Biochemist: The target is a PUA domain-containing protein from the TACK group of archaea, possibly a single domain of it.

Target sequence: MERANLWDLRKLRGVANYQLGRFAGEALFPEGIKITRSPRTGKIKLIFFRQQLLATLRNTDGLLSLNIPGAKRILRKLGNKAPLRVTVKDGYQDFIKSGRNLFAKHVAKADLAIRSQNEVVIVDQKGNLVAVGKAVLSGDEMLSFKLGVAAKVRRGVDENN

Starting minibinder, 66 residues: SAFDKIRAFIEEQRQAKNLTKAEIADAIAETEEYIAFLEKHVKDAKIRDDLIAQLKEILENLRAQQ

Folding the sequences together gives this model.
Amino acid sequence: MERANLWDLRKLRGVANYQLGRFAGEALFPEGIKITRSPRTGKIKLIFFRQQLLATLRNTDGLLSLNIPGAKRILRKLGNKAPLRVTVKDGYQDFIKSGRNLFAKHVAKADLAIRSQNEVVIVDQKGNLVAVGKAVLSGDEMLSFKLGVAAKVRRGVDENN
Amino acid sequence: SAFDKIRAFIEEQRQAKNLTKAEIADAIAETEEYIAFLEKHVKDAKIRDDLIAQLKEILENLRAQQ
Repeated sequence: MERANLWDLRKLRGVANYQLGRFAGEALFPEGIKITRSPRTGKIKLIFFRQQLLATLRNTDGLLSLNIPGAKRILRKLGNKAPLRVTVKDGYQDFIKSGRNLFAKHVAKADLAIRSQNEVVIVDQKGNLVAVGKAVLSGDEMLSFKLGVAAKVRRGVDENN
Repeated sequence: SAFDKIRAFIEEQRQAKNLTKAEIADAIAETEEYIAFLEKHVKDAKIRDDLIAQLKEILENLRAQQ
């Protein structure tokens, strides 16, 4: 694990800005991040800050998968400007915190910019982080569909390990 | 509470009639998620096992309608 140089930091922030929104790069990746590289490709793989895994860089599309600490940073830094948020209906958050998938009928709000396969930040009605994962439905579909999985949860905040 | 949501779901499924294929598939998925949640995250054996027994009955009935 090595400290990111200026070029690595700029590249990672650029990917985050492209994928997640204009100010996401600085919010997600402060100075002092550390990285690992894939032994197979030599490309940046894991991104840490103060021993917390913020995100991973995917081989398949060169985009980021958020981890819980990274999503917390985005929410803390951007507040009501945090992109790609999905709000779970009150009373259902504990299922999602435990790592269960989010059904469309349990979505209270969704950022309309969300497209299928986007990273999403799932929050409760107070805006607190519940989980990170991947959209199955677009933001509009999450709000209009009565059936189906809206997002697949990769990690809930109450998941250990 | 999560238990209240699970109990409400059980009652809803006991009253459900004339479900479409899509509604049946969705209800099966939701039932399976609640069972998984109870098995993994609930230590109180009395409430856990009671709710799982009811959910398994719901699951059996839904699968019979496929």

Where do they meet?

Structural biologist: The site spans a target helix carrying Tyr92, Phe95 and Ser98, and loops carrying Arg100, Phe103, Lys105 and Leu147. The binder covers it with helices 1 and 2. Residues numbered 90 and above are the target's here, and lower numbers are the binder's. All structures and binding changes come from a model's predictions for each variant's interface, not from measurements.

Biochemist: Each step is compared with the baseline, the best design so far. What does K5H+H41K do?

Structural biologist: Lys5 in helix 1 lies against Gly91, Tyr92 and Phe95, and His41 in helix 2 touches Ser98. Predicted binding is weaker. The model cannot place this variant reliably, and either mutation could be responsible.

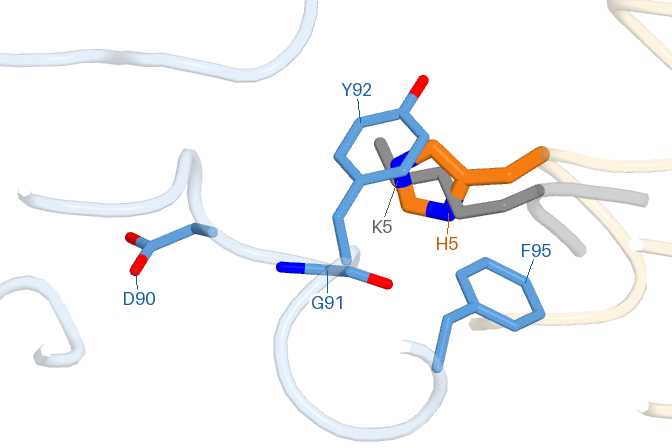
K5H beside target Gly91, Tyr92 and Phe95, with the old side chain gray, the new one orange and target residues blue. The close-ups each come from a single predicted structure, whose polar contacts are dashed; the text counts only contacts that most of the models share.

Biochemist: What about I6E?

Structural biologist: Ile6, in helix 1, rests on Phe95. Glutamate weakens predicted binding and leaves the binder's placement uncertain. A charged group probably makes a poor substitute for hydrocarbon against that ring.

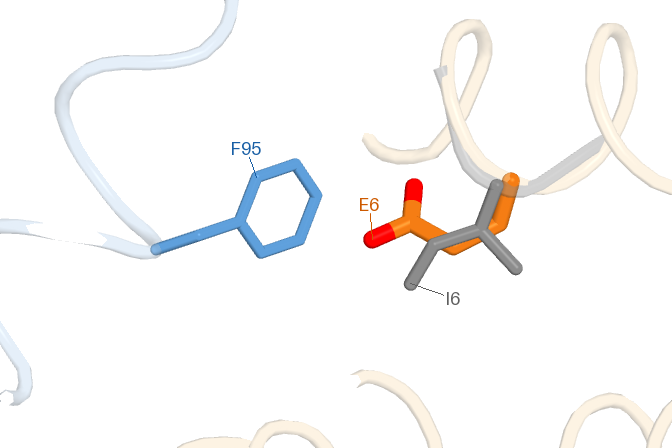
I6E near target Phe95, overlaid on the earlier design's pose.

Biochemist: And A2P+F3L, at the start of helix 1?

Structural biologist: Ala2 touches Phe95, while Phe3 has no consistent target contact. Predicted binding is stronger, so both mutations enter the baseline. Pro2 meets Asp94 as well as Phe95, and Leu3 still has no regular partner. Proline suits a helix's first turn and may add packing, though this step cannot separate the two mutations.

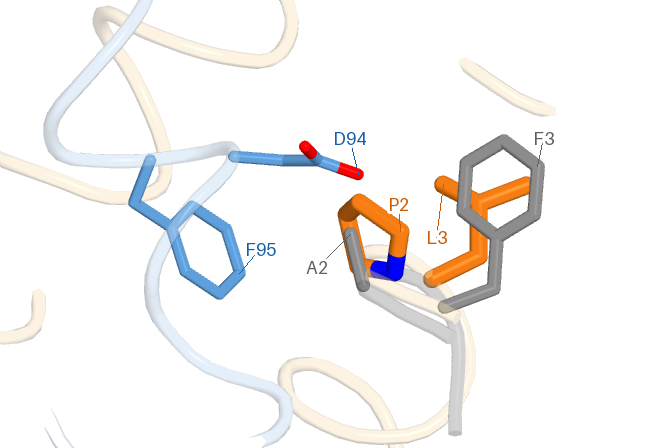
A2P+F3L with target Asp94 and Phe95.

Biochemist: How does I6M+A36Q fare?

Structural biologist: Ile6 contacts Phe95, and Ala36 in helix 2 sits against Arg100. The pair makes predicted binding much weaker, with no dependable bound arrangement. Either longer side chain might crowd its neighbor on the target.

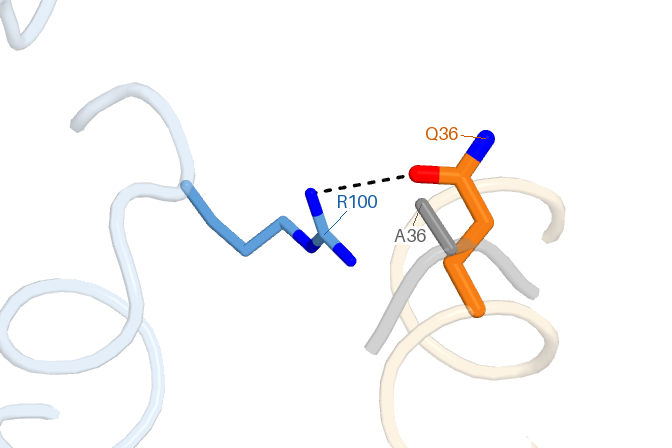
A36Q beside target Arg100.

Biochemist: What happens with K5T+D26A?

Structural biologist: Lys5 covers Gly91, Tyr92 and Phe95. Asp26, in helix 2, touches Leu147 and hydrogen-bonds to the Gly148 backbone. Binding is predicted to be much weaker. The new contacts are uncertain, but threonine lacks lysine's reach and alanine has no hydrogen-bonding side chain, so both could contribute.

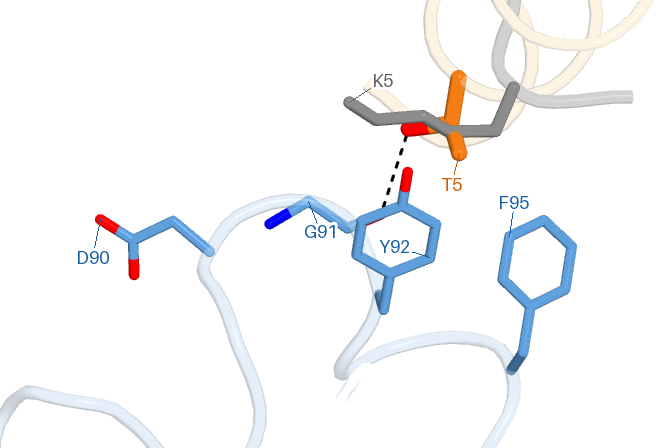
K5T with target Gly91, Tyr92 and Phe95.

Biochemist: And E23N+E30D, in helix 2?

Structural biologist: Glu23 leans on Leu147, while Glu30 lies against Phe103 and forms a salt bridge with Lys105. Predicted binding weakens sharply, and no clear docking emerges. Aspartate keeps the charge but may fall short of Lys105; the shorter, neutral Asn23 could matter too.

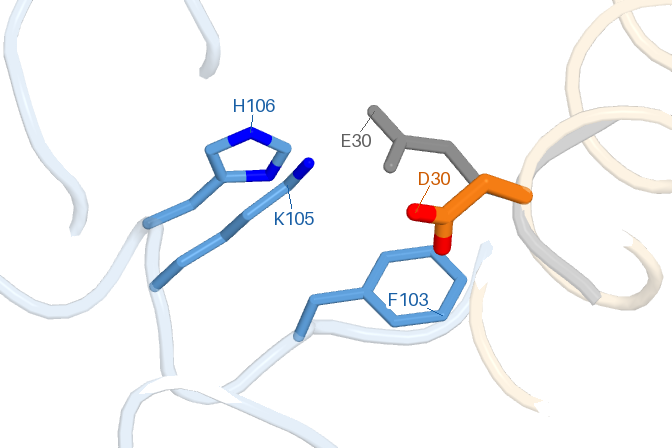
E30D near target Phe103 and Lys105, overlaid on the earlier pose.

Biochemist: What about E60A, in helix 3?

Structural biologist: Glu60 makes no lasting contact with the target. Predicted binding comes out weaker. Ala60 makes none either, so the contacts don't explain this result.

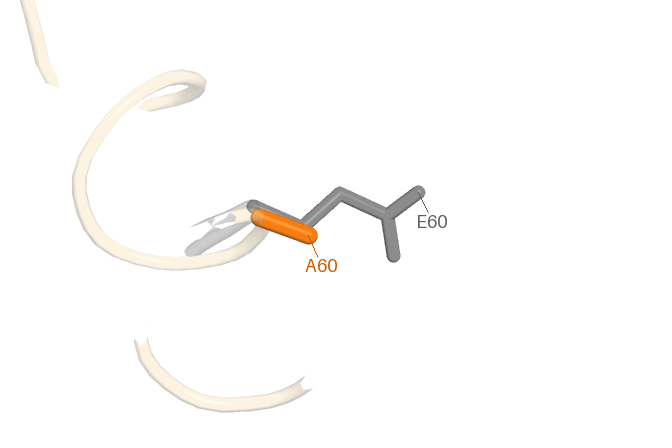
E60A, with no target residue close enough to draw.

Biochemist: What does D26Q do?

Structural biologist: Asp26 touches Leu147 and bonds to the Gly148 backbone. With glutamine, predicted binding is much stronger, and this becomes the baseline. Gln26 keeps both contacts, and Glu30 now also packs against Lys105. A longer, neutral amide may reach the backbone more comfortably while sparing nonpolar Leu147 a neighboring charge.

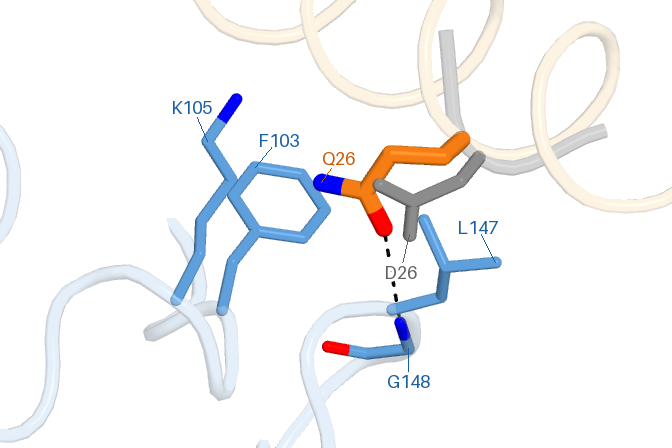
D26Q with target Phe103, Lys105, Leu147 and Gly148.

Biochemist: And Y34W+F37Y?

Structural biologist: Both original rings project from helix 2 onto Phe95, and Phe37 also meets Ser98 and Arg100. Predicted binding is far weaker, without a trustworthy placement. Each mutation stays aromatic but adds bulk, which a close fit around Phe95 may not accommodate.

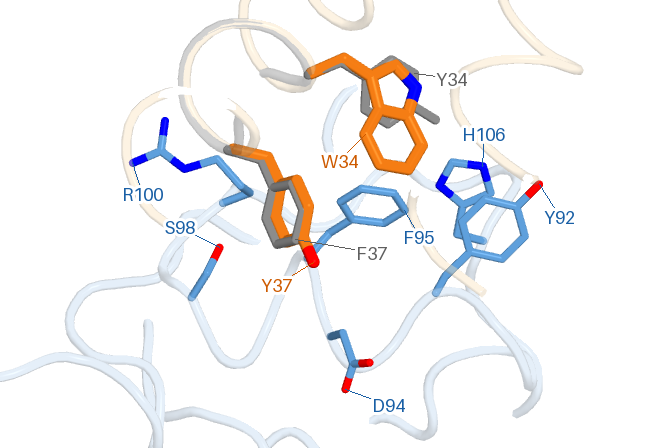
Y34W+F37Y around target Phe95, Ser98 and Arg100, overlaid on the earlier pose.

Biochemist: What does A36Q do alone?

Structural biologist: Ala36 offers Arg100 just a methyl group. Replacing it greatly weakens predicted binding. Yet Gln36 touches and hydrogen-bonds to Arg100, and Lys40 gains a salt bridge with Glu159, while Glu30 loses its packing against Lys105. The larger residue may shift the helix, at a cost the added bonds don't repay.

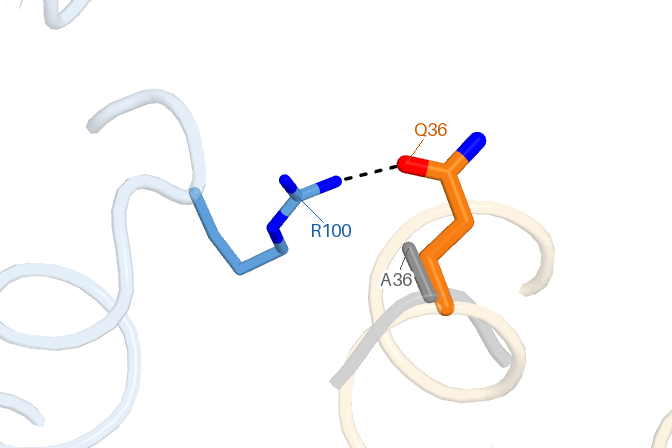
A36Q next to target Arg100.

Biochemist: How about E30L?

Structural biologist: Glu30 lies against Phe103 and Lys105, pairing with the lysine's charge. Leucine gives much weaker predicted binding and an ill-defined complex. It offers nonpolar surface but no salt bridge. Together with the earlier aspartate variant, that suggests both charge and reach matter.

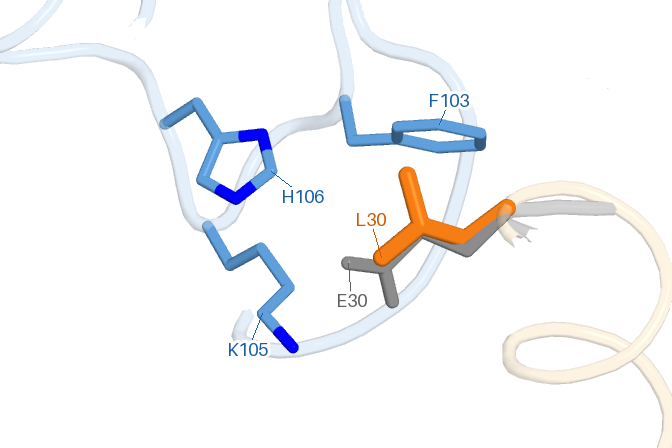
E30L near target Phe103 and Lys105, overlaid on the earlier pose.

Biochemist: And E33K?

Structural biologist: Glu33, in helix 2, touches Arg100 and Phe103 and forms a salt bridge with the arginine. Predicted binding becomes far weaker. The model finds no convincing fit, plausibly because attraction to Arg100 turns into repulsion.

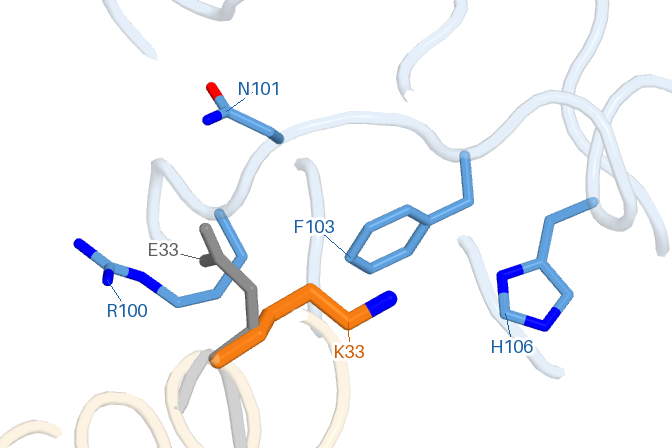
E33K near target Arg100 and Phe103, overlaid on the earlier pose.

Biochemist: What about H41K by itself?

Structural biologist: His41 rests against Ser98. Lysine makes predicted binding much stronger and joins the baseline. It keeps that contact and adds a hydrogen bond to the Asp158 backbone, probably thanks to its long, flexible chain. That points to K5H as the liability in the first step, although the baseline there differs.

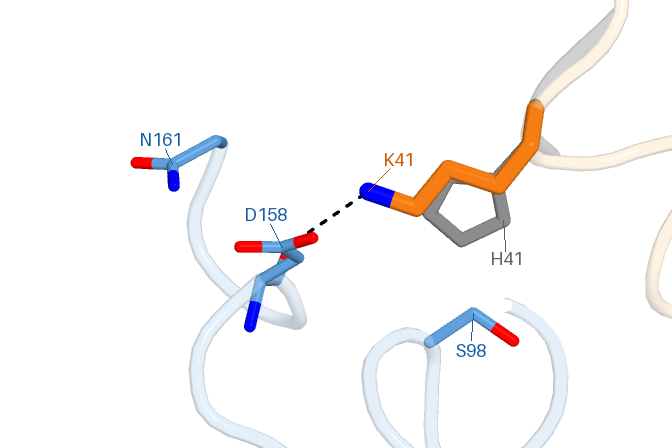
H41K with target Ser98, Asp158 and Asn161.

Biochemist: How does E33N+Y34V compare?

Structural biologist: Glu33 pairs with Arg100, touches Phe103 and, in this baseline, hydrogen-bonds to the Asn101 backbone. Tyr34 contacts Phe95. Predicted binding is much weaker, and the binding geometry is unresolved. Losing the charge, the ring or both could account for it.

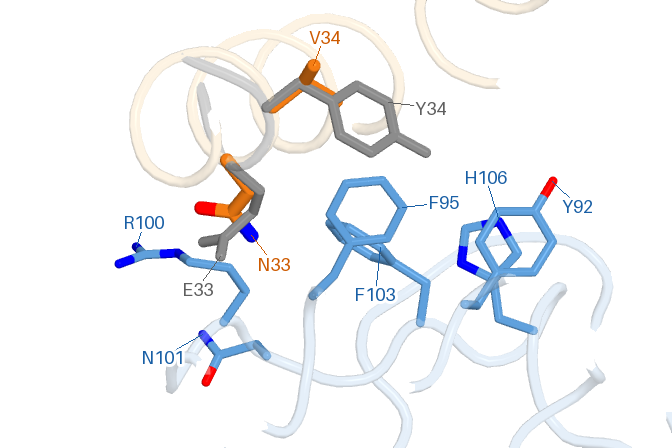
E33N+Y34V near target Phe95, Arg100 and Phe103, overlaid on the earlier pose.

Biochemist: And E33Y?

Structural biologist: Glu33 engages Arg100, Asn101 and Phe103. Tyrosine leaves predicted binding far weaker. It still contacts those residues and reaches Phe95, but the salt bridge is gone, and Ala36 and Phe37 lose touch with Arg100. Every replacement here removes the negative charge, which likely holds that arginine in place.

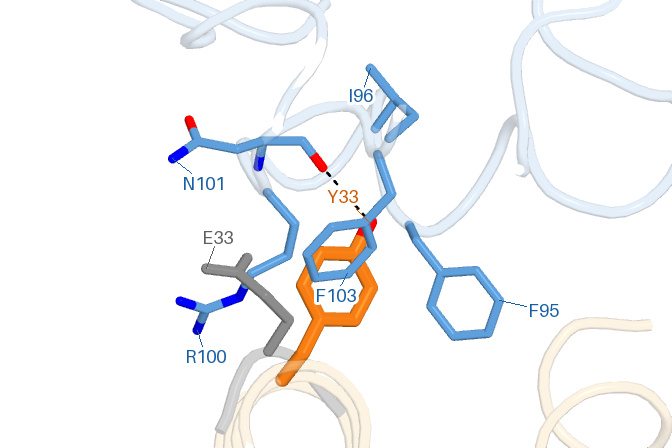
E33Y with target Phe95, Arg100, Asn101 and Phe103.

Biochemist: What comes of E23D+A29E?

Structural biologist: Glu23 touches Leu147, and Ala29, further along helix 2, sits against Phe103. The result is much weaker predicted binding, with no reliable structure to inspect. Glutamate may be too large and polar beside Phe103, but shortening residue 23 could also hurt.

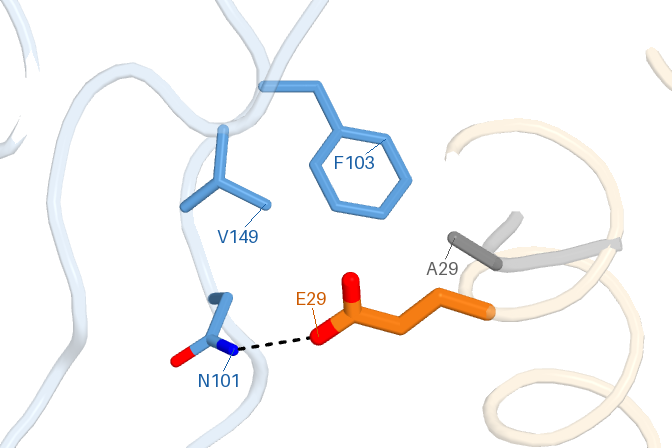
A29E with target Asn101, Phe103 and Val149.

Biochemist: What about F37M?

Structural biologist: Phe37 nestles among Phe95, Ser98 and Arg100. Predicted binding weakens greatly, and the binder's position becomes uncertain. Methionine is also hydrophobic, so the ring's flat, rigid shape probably matters.

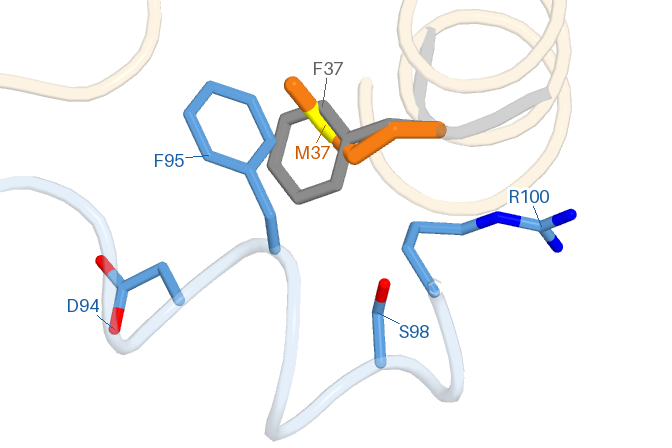
F37M near target Phe95, Ser98 and Arg100, overlaid on the earlier pose.

Biochemist: And K5Q?

Structural biologist: Lys5 stretches along Gly91, Tyr92 and Phe95. Binding is predicted to be far weaker. Gln5 keeps both aromatic contacts and hydrogen-bonds to Tyr92, but no longer touches Gly91. Lysine's length, or its charge near the target's acidic residues, may be what glutamine, histidine and threonine all fail to supply.

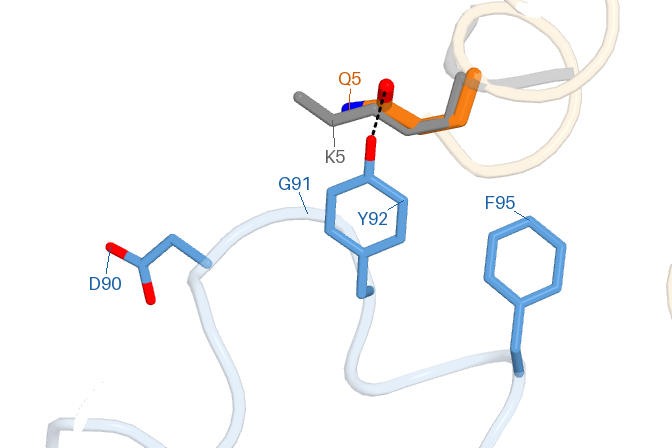
K5Q with target Asp90, Gly91, Tyr92 and Phe95.

Biochemist: How does E23D+F37Y fare?

Structural biologist: Glu23 meets Leu147, and Phe37 meets Phe95, Ser98 and Arg100. Predicted binding is much weaker, with no settled docking. Aspartate may lack reach, or tyrosine's hydroxyl may lack room. Neither mutation appears alone, so the cause stays open.

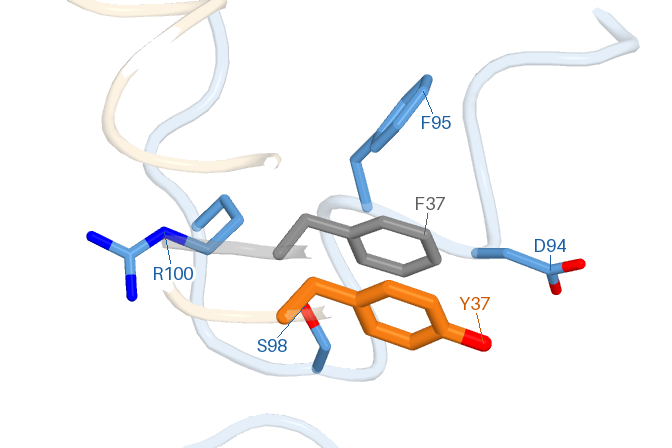
F37Y near target Phe95, Ser98 and Arg100, overlaid on the earlier pose.

Biochemist: Which design ranks highest overall?

Structural biologist: The one carrying A2P+F3L+D26Q+H41K. Its predicted binding is much stronger than the starting design's, and its interface is modelled with confidence.

Its sequence: SPLDKIRAFIEEQRQAKNLTKAEIAQAIAETEEYIAFLEKKVKDAKIRDDLIAQLKEILENLRAQQ

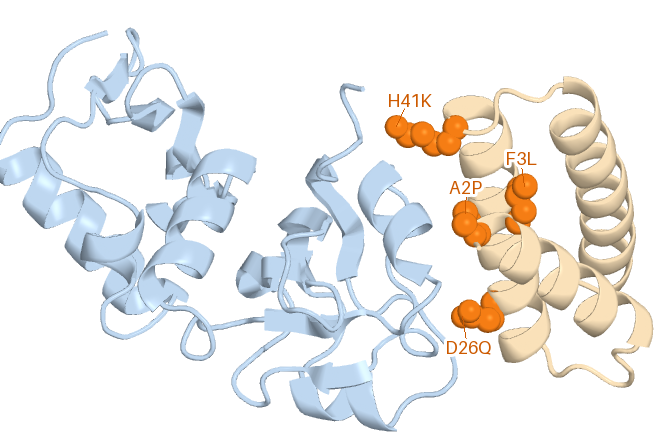
The whole final complex, with the target pale blue, the binder pale orange and side chains that differ from the start as orange spheres.

Biochemist: So what does this target want from a binder?

Structural biologist: The predictions favor a close, largely nonpolar fit around target Phe95, made by binder Pro2, Ile6, Tyr34, Phe37 and the long chain of Lys5. Beside it, they favor glutamates at 30 and 33, which lie against target Phe103 while pairing with Lys105 and Arg100, respectively. Small residues seem to suit the close approaches, with Ala36 against Arg100 and, less certainly, Ala29 against Phe103.

Toward the edges, they favor long polar side chains that reach the target's backbone: Gln26 to Gly148 and Lys41 to Asp158. In the final model, Lys40 also bonds to the Ser98 backbone and pairs with Glu159, while Glu23 rests on Leu147, though neither is varied alone.

They disfavor a negative charge at binder position 6, a shorter replacement for Lys5, loss of either central glutamate, added bulk at 36 and loss of the ring at 37. Even an extra hydrogen bond can accompany weaker predicted binding when existing packing is lost.